User: What is the target, and where does the minibinder sit on it? These are the sequences.

Target: MIIDDNLLAIETQLAQLFQTIRQGTVYQCYQTTKQIVADDPALQQQIADFTRLRDRYAAIADYGEAAPGFMQVQTAVLKAKRALDLQPKIQAFKQAKTDLENLWGQISITIADSISTDIQVAAGNPFFEIDRRPHQR

Starting binder: MSSEEIFEILLEIFQDNEELMEIFEEALDKAEKIAKEYGDDSYGKDILKLLSKLKKMLEKIKKILK

This is the structural model for those sequences.
């Protein structure tokens, strides 16, 4: 087996897999819902307001829970986050993002597990040496 | 060219979701660890070459995306 030919075949299959994901409904739904959120100016203002609160909380969290007003800032951040999470456009985007991350994670783990299994099978059985494989054909 | 196609597709997928890149990189690290530990045959060497190529692509993507 020529090493360059085998590697090229694997790379071709990976390119086809990633192209299929890019064209698939899960990735497209993620892009669509992301754009719907990006195109809503009132929602973008709400996101910006939340981001400022989150950054304020992060700044005082460096001083610990004893910082003056810590509980009030923490409560404000949590209330703003909940208000955002109740927005239907945000819910749709977060679900689509979760669906994409789950699909991509499943594919990534499957690729790694397939590689690990093939290597361990070859290493664990000396009867699967290369010269034994050509003889089977 | 398959490597150029993979790079362009991965750049598009990762450009606004670094979590996907982190997930993929962690999977590549796992596969590389196994390939280094067990893969002293021609198959394992082929896999190490593939993983090196993919990791180089990810480093280029990181530089583009900052």

Reply: The target is a YlbF family regulator from Latilactobacillus fuchuensis. Its site is largely helical, with hydrophobic residues such as Phe18, Trp104 and Ile119 alongside charged ones such as Glu11, Arg22, Lys34 and Glu101. The 66-residue binder lays three helices against this surface. All structures and binding effects described here come from prediction rather than measurement.

User: Take the starting binder as the working design, to be replaced whenever a round improves on it. What does L54G do?

Reply: L54G ranks lower and is dropped. Binder Leu54, in helix 3, only grazes target Leu14, yet with glycine there the complex cannot be modelled with confidence. So faint a contact hardly explains the result. Glycine removes the side chain and tends to loosen helices, so the cost may lie in the binder's own fold.

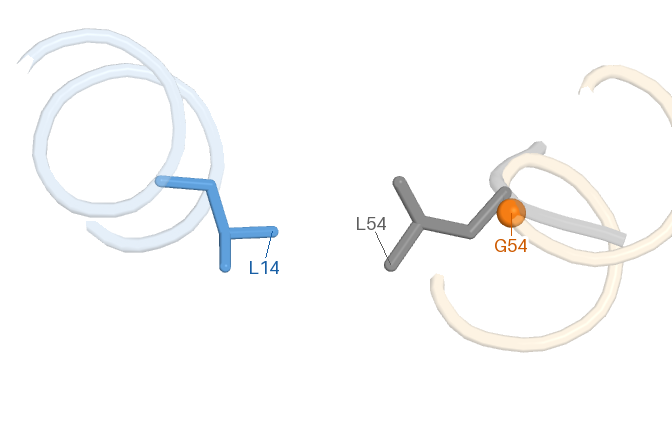
L54G beside target Leu14, with the old side chain in gray, the new residue in orange and the target in blue. These views use one predicted model apiece and draw its polar contacts as dashes; only those that persist from model to model count as bonds in the text.

User: How does Y43F fare?

Reply: It scores below the working design. Tyr43, in binder helix 3, rests against target Asp118 and Ile119 and forms a hydrogen bond to Asp118. Phenylalanine keeps the ring but lacks the hydroxyl, and the mutant has no reliable placement. That suggests the polar tip matters beside the target's carboxylate.

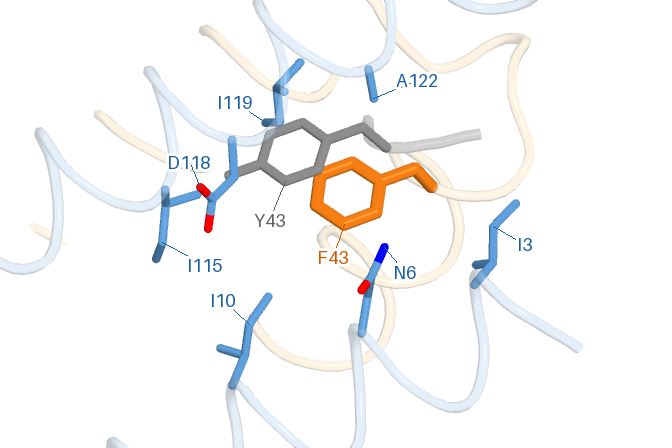
Y43F among target residues including Ile115, Asp118, Ile119 and Ala122.

User: What about F24L+K53N?

Reply: The pair is computed to be unfavorable. Binder Phe24, in helix 2, lies against the target's aromatic Phe18 and Trp104, while Lys53, in helix 3, forms a salt bridge with target Glu11. Leucine gives up the ring and asparagine the charge. Either loss could be responsible, and the mutant's position is too uncertain to show new contacts.

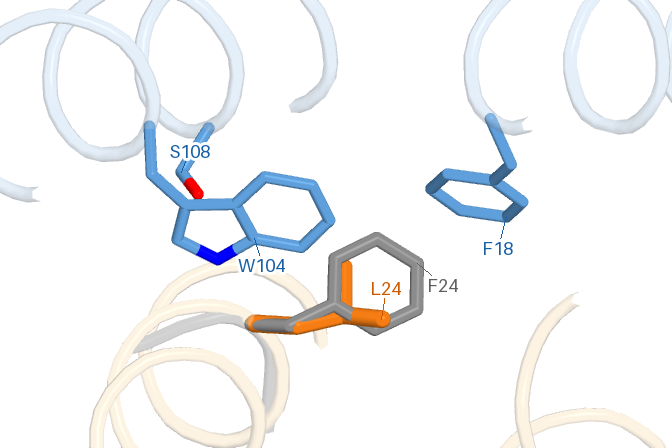
F24L with target Phe18, Trp104 and Ser108.

User: And A31K?

Reply: A31K is predicted to destabilize the complex, so the starting sequence remains the working design. Ala31, in binder helix 2, tucks its methyl group against target Ala112 and Ile115. No dependable arrangement emerges with lysine, probably because a long, charged side chain fits poorly where nonpolar surfaces approach so closely.

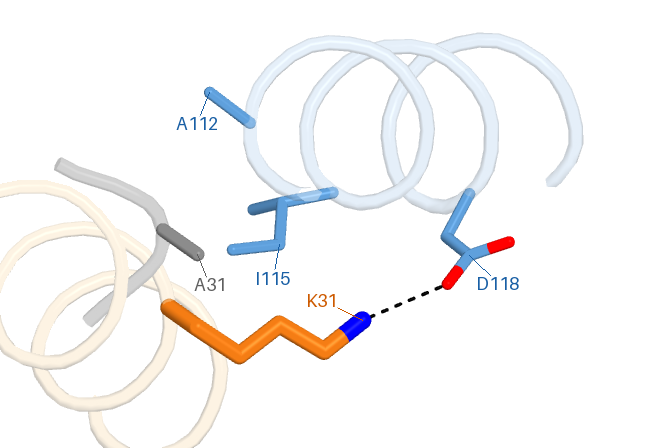
A31K with target Ala112, Ile115 and Asp118.

User: What happens with D41N?

Reply: D41N ranks higher and joins the working design. Asp41, in a binder loop, has no consistent contact with the target, whereas Asn41 brushes target Ala122 and Ala123. Elsewhere, binder Ile6 loses its contact with target Leu14. These small shifts do not clearly explain the gain, though a neutral amide may be easier than a carboxylate to hold near that surface.

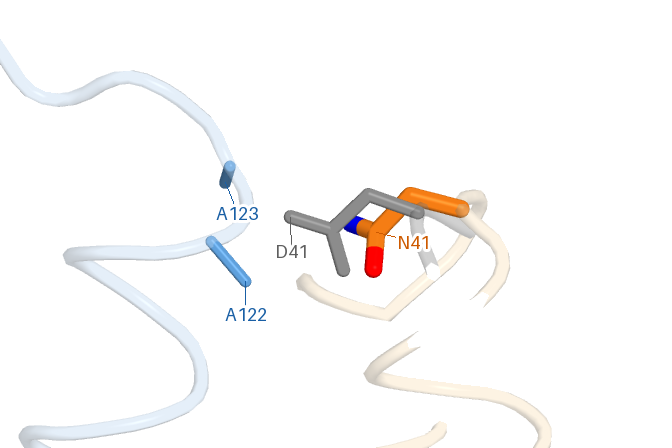
D41N with target Ala122 and Ala123.

User: With Asn41 in place, what does F14L do?

Reply: It is predicted to be neutral and is not kept. Phe14, in binder helix 1, touches target Trp104, and leucine does the same. Binder Glu19 also picks up a contact with target Glu101. Position 14 apparently can do its job with a nonaromatic hydrophobic side chain.

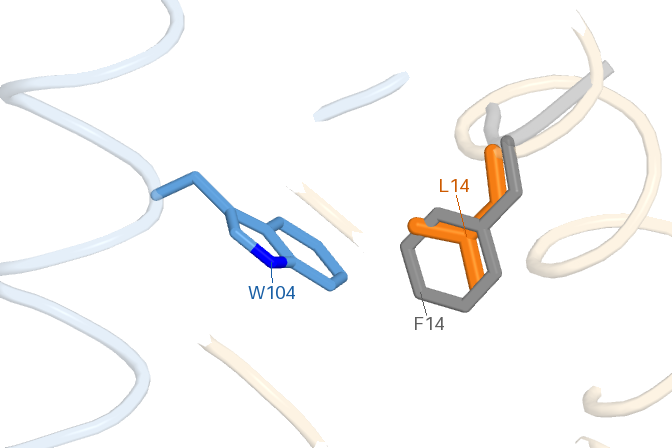
F14L beside target Trp104.

User: How about L10F, in the same helix?

Reply: L10F scores far below the working design. Binder Leu10 nestles against target Phe18 and Trp104, and with phenylalanine the binder cannot be placed reliably. Aromatic neighbours do not guarantee room for another ring, and the larger, stiffer side chain probably crowds them.

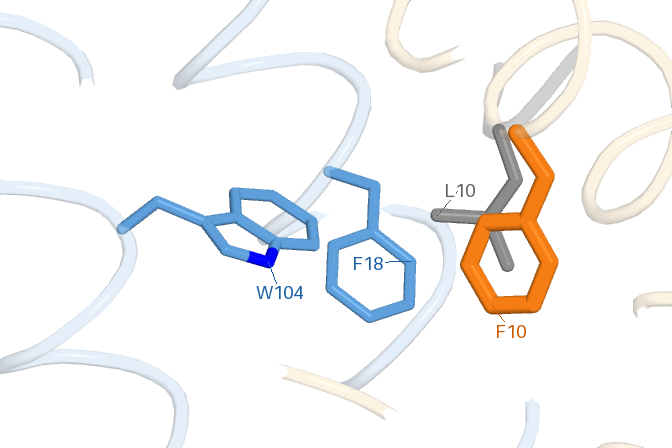
L10F with target Phe18 and Trp104.

User: What does the round with L20I show?

Reply: This mutation is predicted to be strongly deleterious. Leu20, in binder helix 2, sits against target Leu100, Glu101 and Trp104, with a backbone hydrogen bond to Trp104. The isoleucine variant yields no trustworthy model of the complex. Isoleucine matches leucine in size but branches nearer the backbone, so shape seems to matter beyond hydrophobicity.

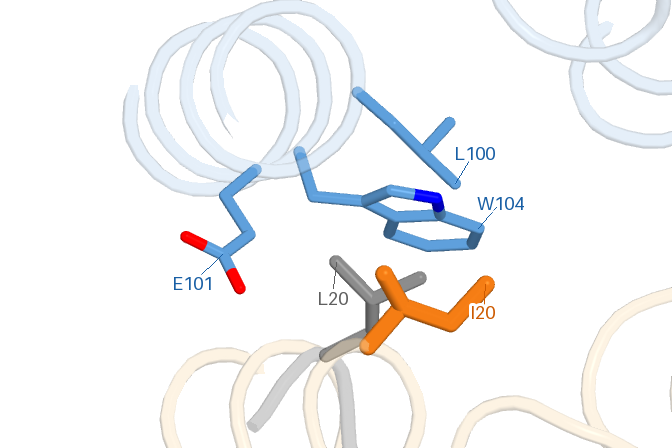
L20I with target Leu100, Glu101 and Trp104.

User: And L20F at that position?

Reply: L20F also ranks far lower. Leucine's fit against target Leu100, Glu101 and Trp104 gives way to an uncertain binding mode. A broad, flat ring may be unable to follow the contour that leucine's forked tip does.

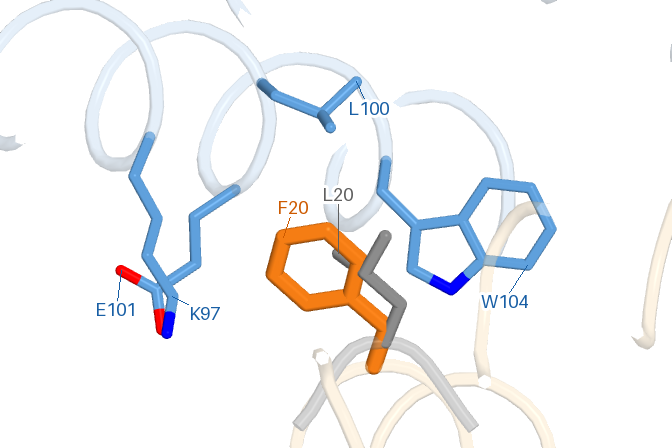
L20F with target Lys97, Leu100, Glu101 and Trp104.

User: What is the result of F24T?

Reply: It is computed to be highly unfavorable. Binder Phe24 spans target Phe18 and Trp104, while the threonine variant finds no well-defined position. Threonine is small and polar, so it probably leaves those rings poorly covered. The earlier F24L result agrees with a need for the ring, although that mutation came with K53N.

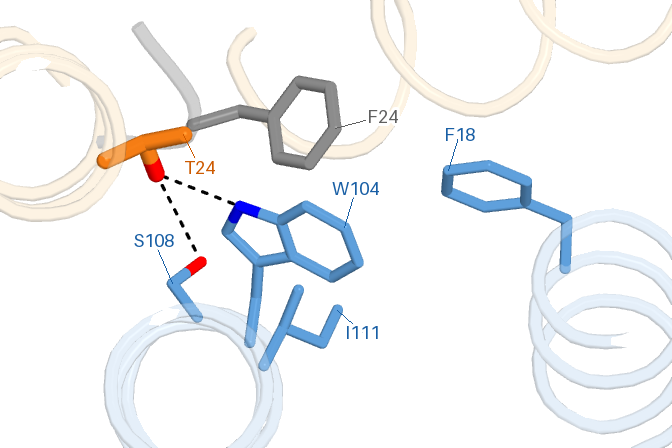
F24T with target Phe18, Trp104, Ser108 and Ile111.

User: How does N41E+L50Y compare?

Reply: It scores far below the working design. There, binder Asn41 lightly touches target Ala122 and Ala123, and Leu50, in helix 3, lies against target Glu11. Neither replacement can be located with confidence. Glutamate returns a negative charge to the loop and tyrosine adds bulk to the interface, but this round cannot separate their effects.

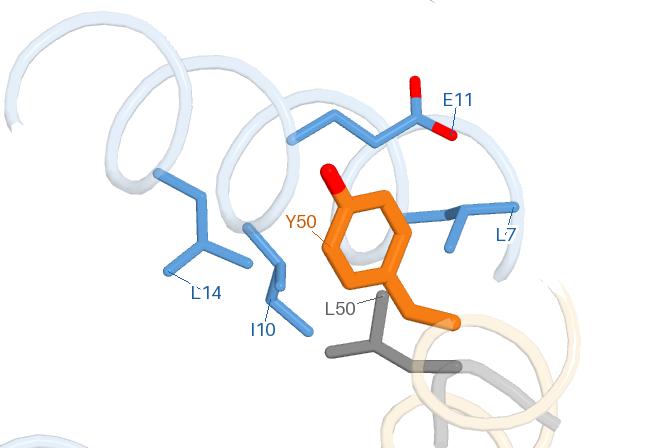
L50Y with target Leu7, Ile10, Glu11 and Leu14.

User: What about L20M+N41S?

Reply: Together they are predicted to destabilize the complex greatly. The mutant is too uncertainly placed to say what replaces binder Leu20's contacts around target Trp104, or Asn41's near target Ala122. Flexible, unbranched methionine may be another poor match for leucine's shape, though the serine could also contribute.

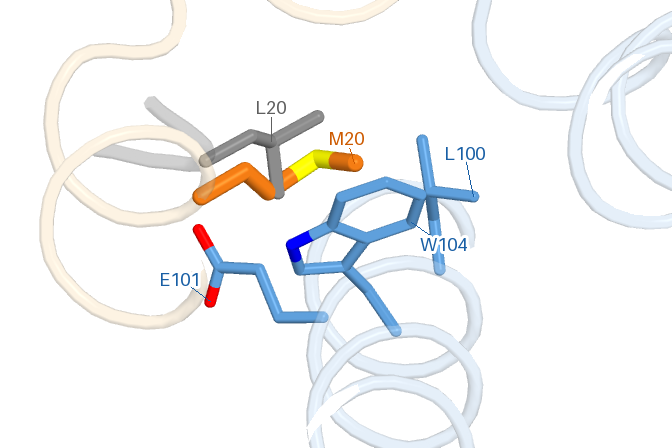
L20M with target Leu100, Glu101 and Trp104.

User: What does E19R do?

Reply: E19R ranks far higher, and the working design becomes E19R+D41N. Glu19, in binder helix 2, holds a negative charge close to target Glu101. Arg19 instead lies against that glutamate, while binder Ile13 loses its contact with target Trp104. Exchanging repulsion for complementary charge is the likely benefit, although the model shows packing and no defined salt bridge.

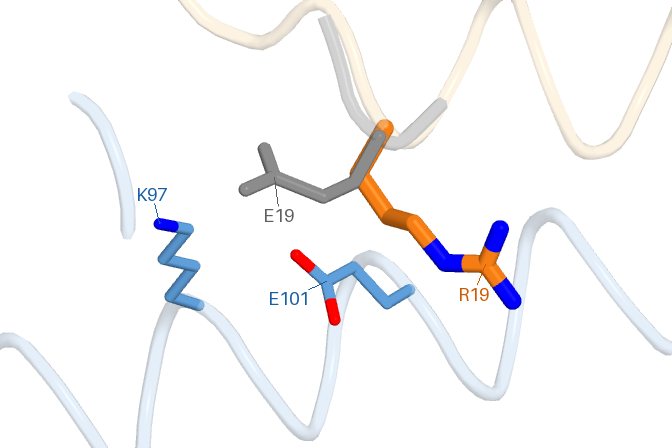
E19R with target Lys97 and Glu101.

User: On that background, how does L20V+Y38W fare?

Reply: The combination is predicted to be strongly deleterious. In binder helix 2, Leu20 still meets target Leu100, Glu101 and Trp104, and Tyr38 meets target Gln120. With both changed, no reliable interface emerges. Valine is shorter than leucine and branches like isoleucine, which fits the pattern at position 20, but the bulky tryptophan may share the blame.

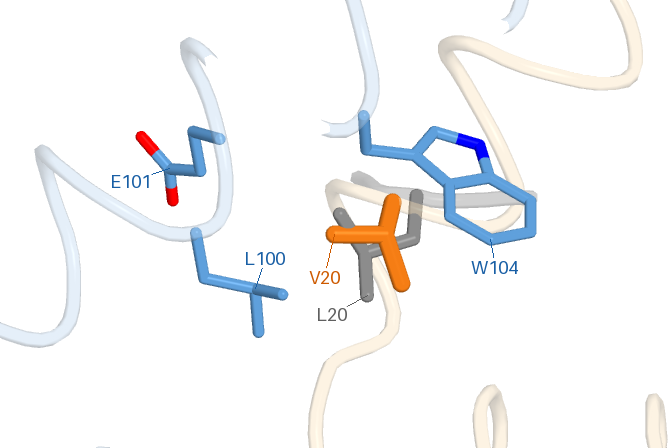
L20V with target Leu100, Glu101 and Trp104.

User: And I34V+D46I?

Reply: This pair is computed to be favorable, and both mutations are carried forward. In binder helix 2, Val34 keeps the contacts Ile34 has with target Ser116, Ile119 and Gln120. In helix 3, Asp46 touches only target Ile3, whereas Ile46 reaches Ile3, Asn6 and Leu7. Binder Lys49 also gains a salt bridge with target Asp4, while binder Tyr43 loses contact with target Ala122.

Replacing a carboxylate with a hydrophobic side chain beside Ile3 and Leu7 is a plausible source of the gain, but neither mutation is tested alone.

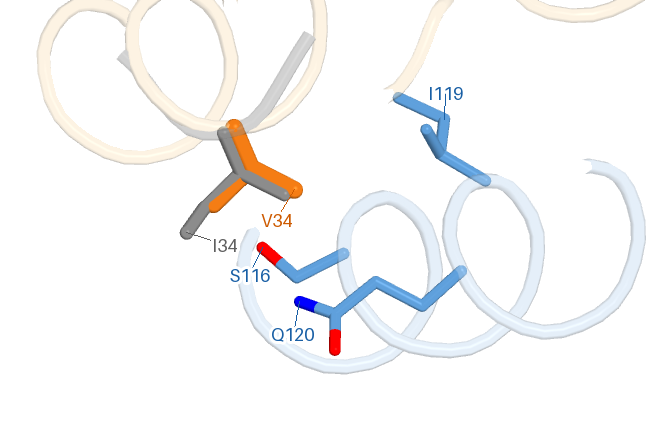
I34V with target Ser116, Ile119 and Gln120.

User: What comes of A27E+L65N?

Reply: It ranks about level with the working design and is not adopted. Ala27, in binder helix 2, touches target Ser108, and Glu27 reaches Ile109 as well. Position 65, in helix 3, makes no lasting target contact with either side chain. Elsewhere, binder Asp16 loses its backbone hydrogen bond to target Tyr30, and binder Asn17 its hydrogen bond to target Glu101. The gain and losses may offset one another.

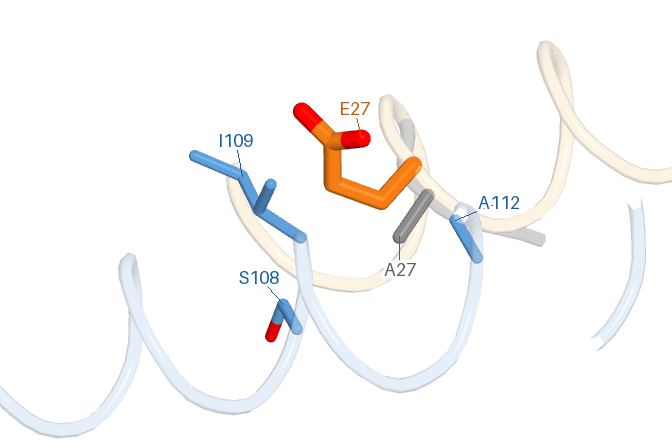
A27E with target Ser108, Ile109 and Ala112.

User: What does Q15K do?

Reply: Q15K is predicted to be neutral, leaving the working design unchanged. Neither glutamine nor lysine at this position in binder helix 1 engages the target consistently. Unlike Arg19, the added positive charge has no apparent partner, which may be why it makes little difference.

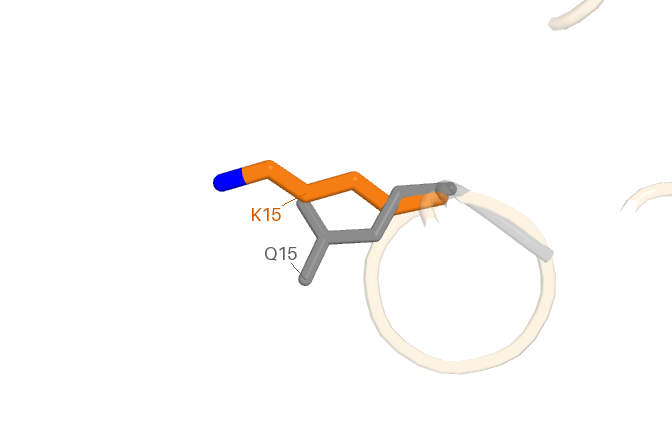
Q15K on the binder, with no target residue close enough to be drawn.

User: Which design is best overall?

Reply: The binder carrying E19R+I34V+D41N+D46I, which ranks far higher than the start and has a confidently predicted interface.

Final binder: MSSEEIFEILLEIFQDNERLMEIFEEALDKAEKVAKEYGDNSYGKIILKLLSKLKKMLEKIKKILK

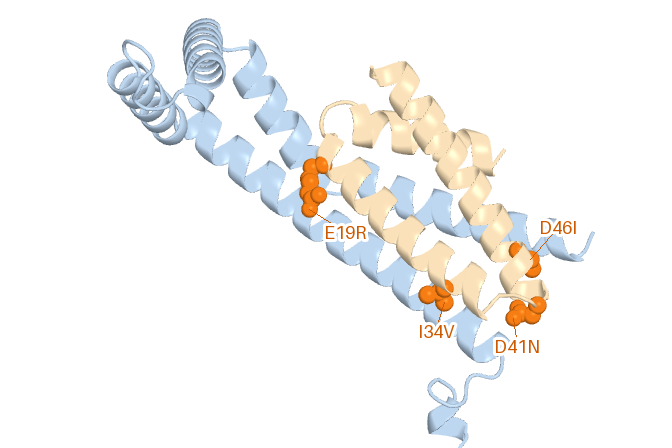
The whole final complex, with the target in pale blue, the binder in pale orange and the side chains from E19R+I34V+D41N+D46I as orange spheres.

User: So what does this target want from a binder?

Reply: The predictions favor closely fitted hydrophobic side chains around target Phe18 and Trp104: leucine at binder positions 10 and 20, and phenylalanine at 24. Position 14 accepts either phenylalanine or leucine. They also favor a small residue at 31, facing target Ala112 and Ile115, and tyrosine at 43 beside target Asp118, although that hydrogen bond is absent from the final model.

Around this core, they favor arginine at binder position 19 near target Glu101, neutral asparagine at 41, and, as a pair, valine at 34 with isoleucine at 46, the latter covering target Ile3 and Leu7. Modelled salt bridges link binder Glu12, Asp16, Lys49 and Lys53 to target Arg22, Lys34, Asp4 and Glu11, respectively, though no round isolates their value.

The predictions argue against reshaping binder Leu20, putting a ring at 10, shrinking Phe24, placing a long charged side chain at 31 or glycine at 54, and facing target Glu101 with another negative charge.